# Designing a minibinder for a Methanosarcina HEPN domain

How do you cover exposed aromatic rings when they are surrounded by charges that cost energy to strip of water? That is the problem posed by this largely helical site on a HEPN domain-containing protein from Methanosarcina. Every structure and outcome here is predicted, so real binding may differ.

The target sequence, possibly one domain of the protein: MNGVPFSNKGPETNFDKQWAFEIAYFTQHIGTDLRNLGDLLDERDYVESRFLVSEMKQRAEYEKTVQPDFRTSHGLVKARKLFNSFLDECVNFAELLRITTIQEETGCEEVLDKPEQIRNSIERLNLLKEMLTDELCFHGWYY

The starting binder, 85 residues long: DEDILDELKEALSVMIKSNDADQIDEAFKNLRKFFKEHKDHLEFFIEFVVSSFLSGGDPEFNERELRIAKRAFSFIIWLQRRARR

Here is the predicted structure of the unmutated complex.
Amino acid sequence: MNGVPFSNKGPETNFDKQWAFEIAYFTQHIGTDLRNLGDLLDERDYVESRFLVSEMKQRAEYEKTVQPDFRTSHGLVKARKLFNSFLDECVNFAELLRITTIQEETGCEEVLDKPEQIRNSIERLNLLKEMLTDELCFHGWYY
Amino acid sequence: DEDILDELKEALSVMIKSNDADQIDEAFKNLRKFFKEHKDHLEFFIEFVVSSFLSGGDPEFNERELRIAKRAFSFIIWLQRRARR
Repeated sequence: MNGVPFSNKGPETNFDKQWAFEIAYFTQHIGTDLRNLGDLLDERDYVESRFLVSEMKQRAEYEKTVQPDFRTSHGLVKARKLFNSFLDECVNFAELLRITTIQEETGCEEVLDKPEQIRNSIERLNLLKEMLTDELCFHGWYY
Repeated sequence: DEDILDELKEALSVMIKSNDADQIDEAFKNLRKFFKEHKDHLEFFIEFVVSSFLSGGDPEFNERELRIAKRAFSFIIWLQRRARR
């Protein structure tokens, strides 16, 4: 069997379905941003890099303000928690990288462990994205 | 109104041309505030700005700045769709 949920319902309401669509769209967009950012940093394009991480931060902060308050839907609790964590990590990653690109460009000798912090943040983003995708697929909210 | 559109174009120009991360963050915050205050005209402003960048043929922005403008428009379009409140 190819993993079709046996006992799961799809989204319980049209609102739940729209929410699942929006968080799937958001996480997919962030994944694209991370790939584009990798290319920009390889080219040492710090201007466009700072713009991209600022956009990521602004999208994540806006999403935090518009997250719905769910009643007791069990299928949504874990996904909502994972998405909130993903949003927090997006902001953390964007700030970390913004600070790092400024330090690199200006030659500032602040914090020397930023590359490891960036790698760890990327790993957390990828993990959270995978866990969220699995949770959405398990409940039949495939995107 | 043209004064509102000029304000929007000025804000986008600062955002697109700046290489200062704090200025870029502030420009995004101002853009969000602008569209929250003018959400009745959001679609019109987006179409006008997109038209202005696409129809000029010889914009005042280089290739990198045009990519940044495209990302800014993607953000505005997403904000319009997401801001159904």

Binder helices 2 and 4 make most of the contacts. Their hydrophobic side chains lie against target F51 and Y62, while arginines on helix 4 pair with target acids such as E48, E22 and E63. Mutations always refer to the binder, and each variant is built on and compared with the best design so far, the incumbent.

## Helix 2 and the surface around target F51

Following D22E, I24F, R67L and A83M, the complex shows severely impaired predicted binding. Originally, binder D22 pairs with target R98, I24 rests on target F51, R67 pairs with target E48, and A83 only grazes target Y62. The variant has no reliable pose, so crowding by the new phenylalanine and loss of the arginine's charge are only suspects.

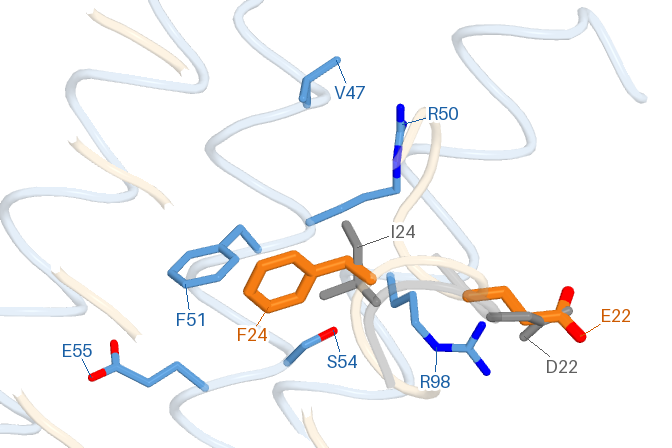
I24F and D22E, overlaid on the earlier design's pose near target F51 and R98, with old side chains gray, new ones orange and target residues blue. These views use one predicted model apiece and draw its polar contacts as dashes; only those that persist from model to model count as bonds in the text.

With F28W, predicted binding comes out weaker than for the incumbent. On helix 2, F28 lies against target F51, S54, E55 and Q58. Tryptophan keeps the other contacts but leaves F51, while binder R71 switches from target E48 to D33 and E55. The larger ring seems to sit less well in this setting.

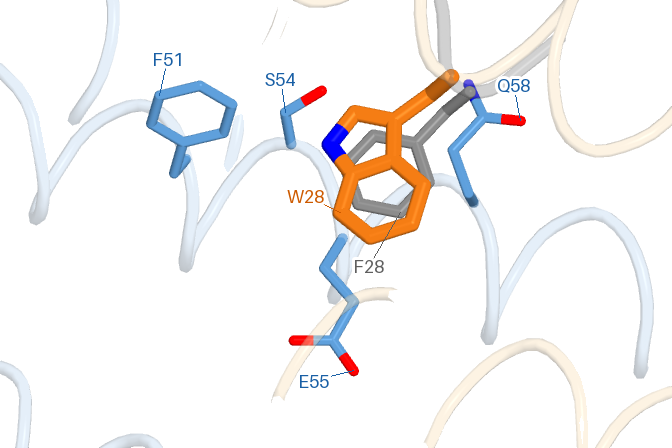
F28W with target F51, S54, E55 and Q58.

The prediction for F28Q is strongly affinity-reducing. No dependable pose emerges. A flexible, polar amide is presumably a poor replacement for a ring that covers target F51 and the nonpolar parts of its neighbours.

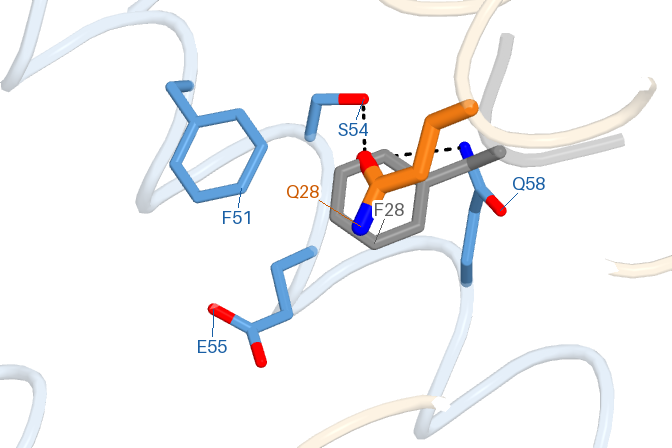
F28Q beside target F51, S54, E55 and Q58.

F28I with R84Q is expected to impair binding sharply, and the pose is again uncertain. Binder R84, on helix 4, has no steady target contact to lose, so suspicion falls on the short, β-branched isoleucine, though it is not tested alone.

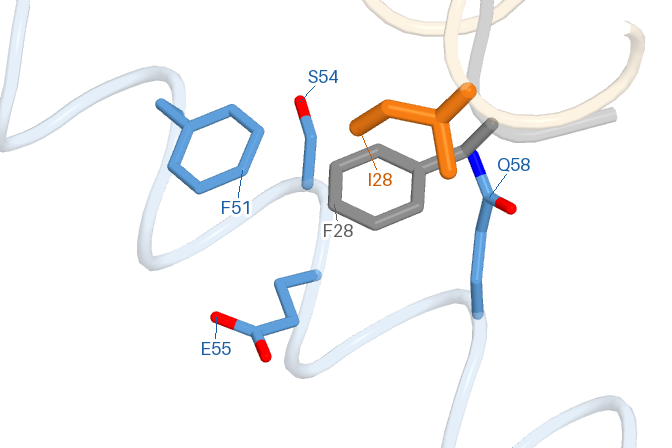
F28I near target F51, S54, E55 and Q58.

## Helix 4 and the target's acids

Introduce I68R and you get an improvement in predicted binding. On helix 4, isoleucine touches target E48 and F51 but offers the acid no partner. Arginine still lies against F51 and adds a salt bridge to E48, which plausibly explains the gain: it has a nonpolar stem and a charged tip.

Nearby, binder R64 pairs with target E48, and binder R71 with target D33 and E55. Binder M15 loses target F51, and N19 and A21 give up contacts with target R50 and R98, respectively. This variant becomes the incumbent.

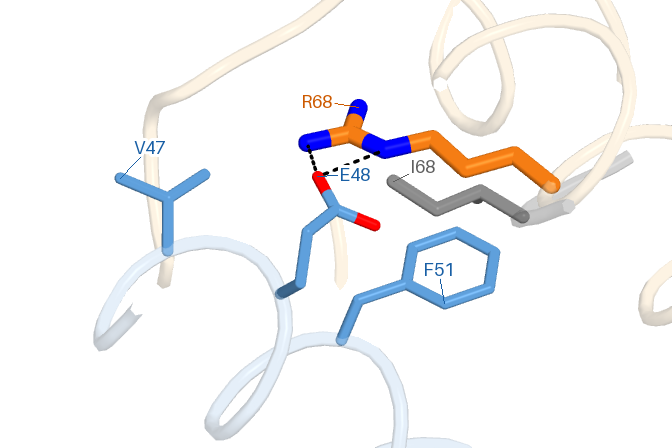
I68R with target V47, E48 and F51.

Following A21L, I24L, S74R and R81K, the complex shows much poorer predicted binding. Binder L21 makes fuller contact with target R50, R98 and I102, and L24 stays on target F51. On helix 4, however, R74 puts a positive charge beside target R59, and K81 loses the arginine's salt bridge to target E22 and its contact with Y25. Binder W78 also leaves target Y25 and E63. The helix 4 changes look responsible, but none is isolated.

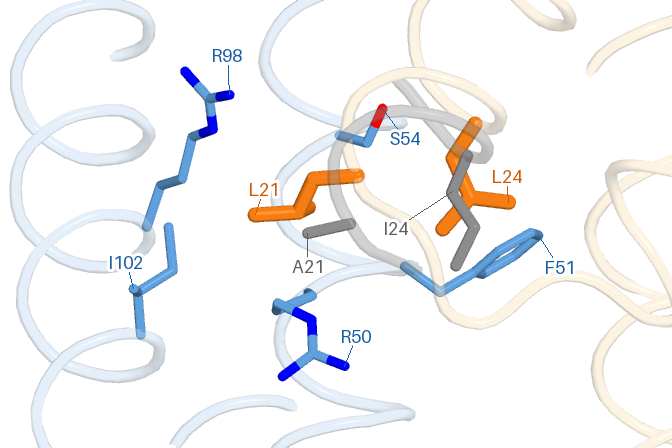
A21L and I24L among target R50, F51, S54, R98 and I102.

With F28V, F75W, R82Y and A83F, modelled binding comes out far weaker, with no trustworthy pose. Valine shrinks the side chain facing target F51, tryptophan enlarges the one against target E55, Q58 and R59, and phenylalanine adds bulk near target Y62. Tyrosine cannot reproduce the salt bridges from binder R82 to target E22 and E63. Any of these could matter.

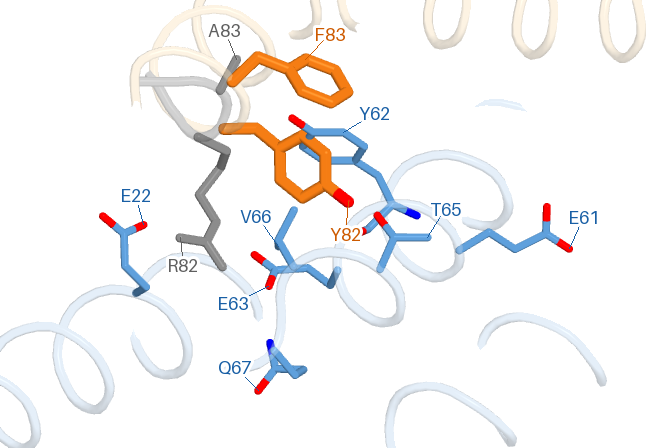
R82Y and A83F, overlaid on the earlier design's pose near target E22, Y62, E63 and V66.

R71E is predicted to be roughly affinity-neutral. Salt bridges to target D33 and E55 give way to like charges close together, while contact with target F51 survives. Binder W78 also loses target E63. The contacts do not explain this tolerance, so a salt bridge in a model need not be an important one.

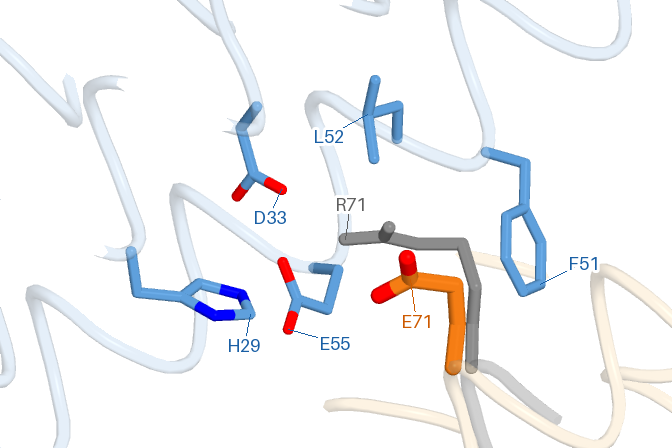
R71E near target H29, D33, F51, L52 and E55.

W78A with R82Y is expected to weaken binding greatly. Binder W78 spans target Y25, F26, R59, Y62 and E63, whereas alanine hardly reaches R59. Binder Y82 lies on target Y62 and V66 but forfeits the salt bridges to E22 and E63. Losing both a broad ring and a charge partner probably does the damage, in unknown shares.

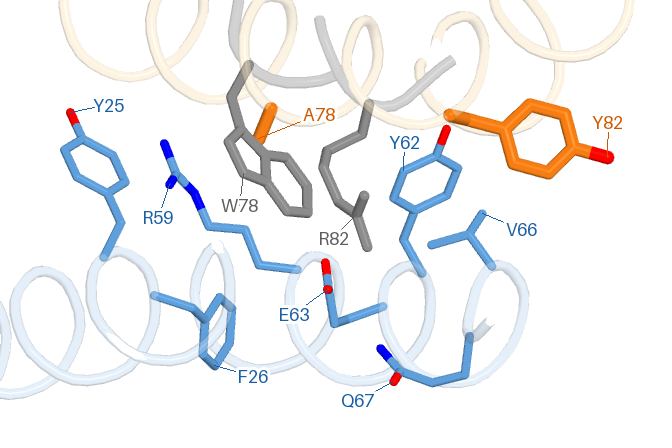
W78A and R82Y with target Y25, F26, R59, Y62, E63 and V66.

## Binder position 28 and the C-terminal tail

Introduce F28L and R85Q and you get no real shift in predicted binding. Leucine keeps target S54, E55 and Q58 but leaves F51, which binder M15 now touches. In the tail, Q85 trades a salt bridge to target E22 for hydrogen bonds and packing with Q18 and E22. Position 28 can apparently do without a ring, although the two mutations might offset each other.

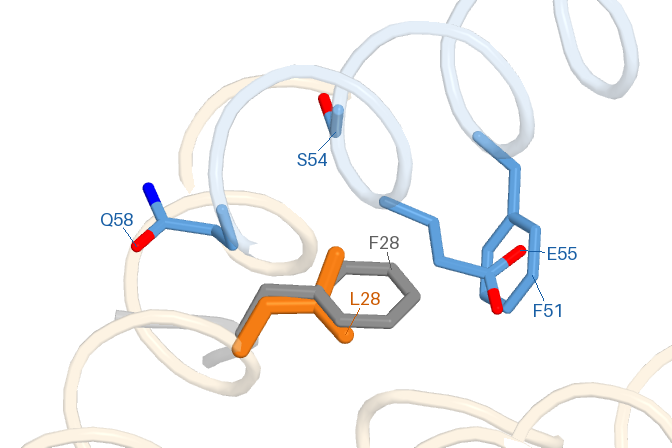
F28L with target F51, S54, E55 and Q58.

Following Q23E and F28W, the complex shows improved predicted binding. Binder position 23, on helix 2, has no steady target contact before or after. Tryptophan now stays on target F51, S54 and E55, leaves Q58, and hydrogen-bonds to the F51 backbone, which phenylalanine cannot do. Binder M15 regains target F51, and binder R82 adds packing on target E63 and V66.

F28W alone was unfavorable earlier, so its value seems to depend on context. Binder R68 or E23 may help, but their roles are not separated. Both mutations enter the incumbent.

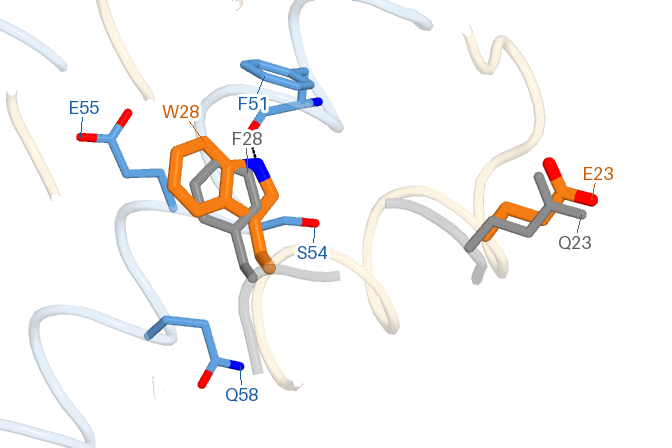
F28W and Q23E, with target F51, S54, E55 and Q58.

With K36L, F44E, S55K and R85Q, predicted binding comes out stronger than for the incumbent. None of the replaced residues has a steady target contact in that design. Now L36, on helix 2, reaches target Y62, and Q85 lies against target Q18 and E22, hydrogen-bonding to the latter. Binder E44 and K55, on helix 3, make no lasting contact. Extending the interface may help, though no single mutation can take the credit. All four carry forward.

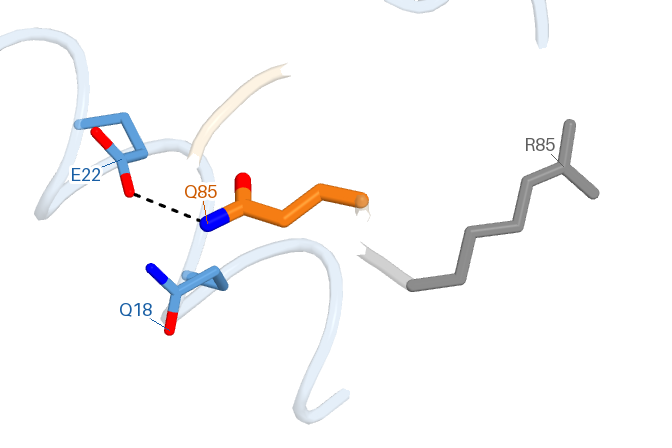
R85Q beside target Q18 and E22.

## Target Y62 and the edges of the site

The prediction for L36N is about affinity-neutral. Asparagine only brushes target Y62, and binder R32 loses its salt bridge to target E61. Leucine's contact therefore seems to contribute little. The incumbent keeps L36.

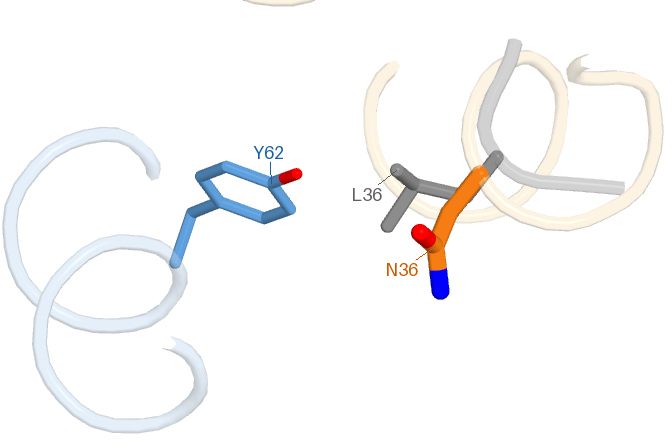
L36N beside target Y62.

A21Y with K29Y is expected to make little difference to binding. In place of alanine's contacts with target R50, R98 and I102, binder Y21 reaches Y46, V47, R50, T101 and E105, hydrogen-bonding to E105. Binder Y29 touches target Q58, as the lysine does. Binder D25 gains a salt bridge to target R50, while D22 loses its own to target R98. The gains and losses may simply cancel.

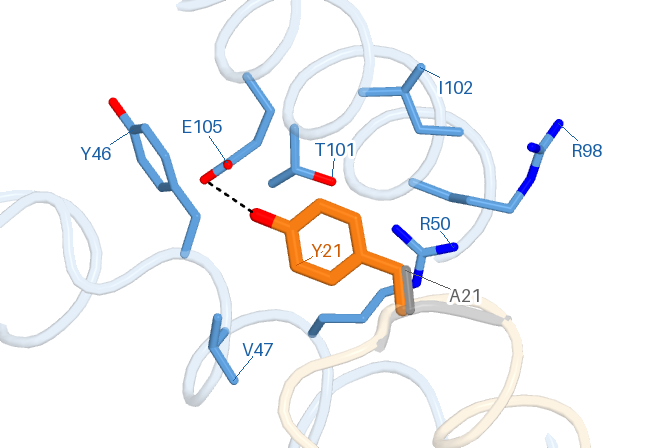
A21Y among target Y46, V47, R50, R98, T101, I102 and E105.

Introduce R68I and R82K and you get a steep decline in predicted binding. Binder I68 keeps target F51 but drops the E48 salt bridge. Binder K82 still pairs with target E22 and E63 and touches Y62, though it packs less on E22. Binder R32 also comes off target E61 and Y62. The earlier I68R result implicates the reversal, but lysine may add to the cost.

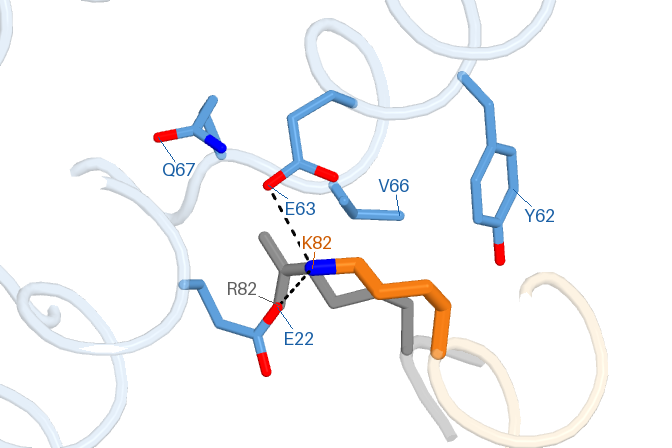
R82K near target E22, Y62, E63 and V66.

Following L36Q, the complex shows essentially unchanged predicted binding. Glutamine keeps the contact with target Y62, and the bridge from binder R32 to target E61 again disappears. Position 36 does not appear to need a hydrophobic residue.

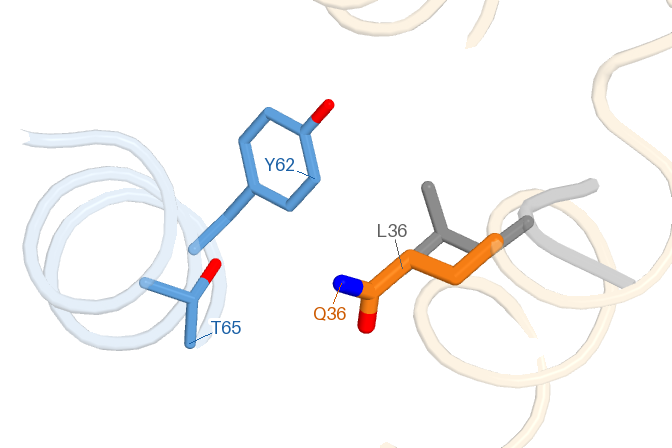
L36Q with target Y62 and T65.

With I24L, R68E, W78M and R82F, modelled binding comes out far weaker, and no convincing pose remains. Binder E68 would face target E48 with a like charge, M78 lacks the broad ring, and F82 cannot pair with target E22 or E63. These seem likelier causes than the conservative I24L beside target F51, but the blame cannot be divided.

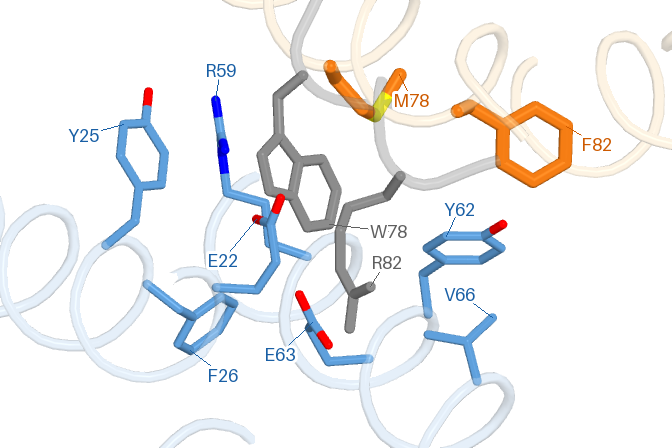
W78M and R82F, overlaid on the earlier design's pose near target E22, Y25, F26, R59, Y62 and E63.

R32L is predicted to be close to affinity-neutral. On helix 2, arginine hydrogen-bonds to target Q58, pairs with E61 and rests on Y62. Leucine keeps only Y62, while binder F75 regains target E55. Those polar contacts seem dispensable, perhaps because water competes for them. The incumbent stands.

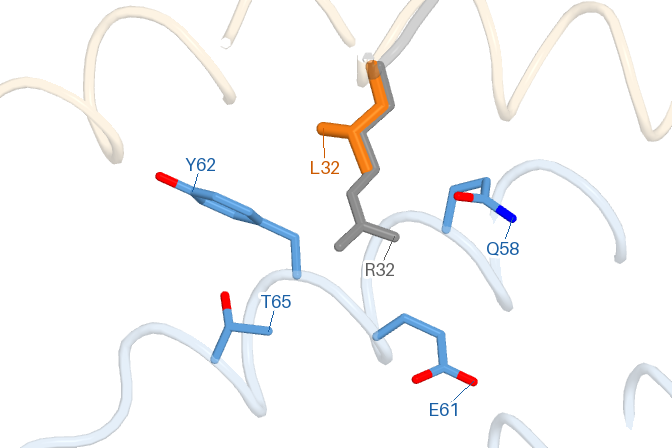
R32L near target Q58, E61, Y62 and T65.

## What this target wants from a binder

The best design carries Q23E, F28W, K36L, F44E, S55K, I68R and R85Q. It has a confidently modelled interface and is predicted to bind far better than the start.

Its sequence: DEDILDELKEALSVMIKSNDADEIDEAWKNLRKFFLEHKDHLEEFIEFVVSSFLKGGDPEFNERELRRAKRAFSFIIWLQRRARQ

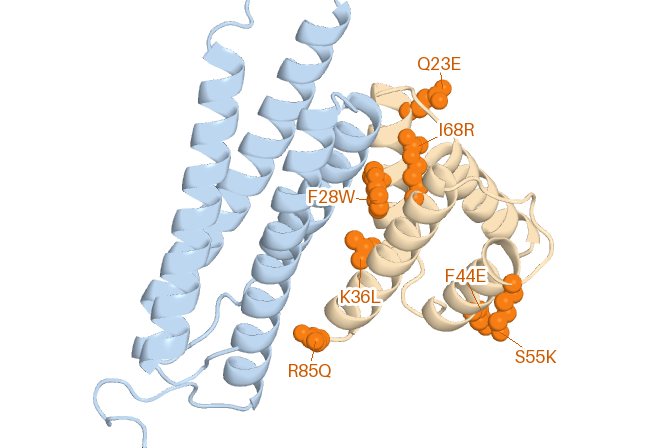
The whole final complex, with the target pale blue, the binder pale orange and side chains that differ from the start as orange spheres.

The predictions favor covering target F51 with binder M15, I24 and a sizeable nonpolar residue at 28. Tryptophan suits that position in the final context, and leucine appears tolerable. The clearest single gain is arginine at 68, which serves both target F51 and E48.

Further along helix 4, they favor keeping binder F75, W78 and L79 against the surface around target R59 and Y62, with R81 and R82 meeting target E22 and, for R82, E63. That evidence comes from combined mutations. Binder positions 32, 36 and 71 are more forgiving, and extra bulk at 21 brings no evident benefit.

The predictions argue against glutamine at binder position 28. More tentatively, they argue against β-branched residues there, shrinking W78, replacing R68 or R82, and placing a positive charge at 74 beside target R59.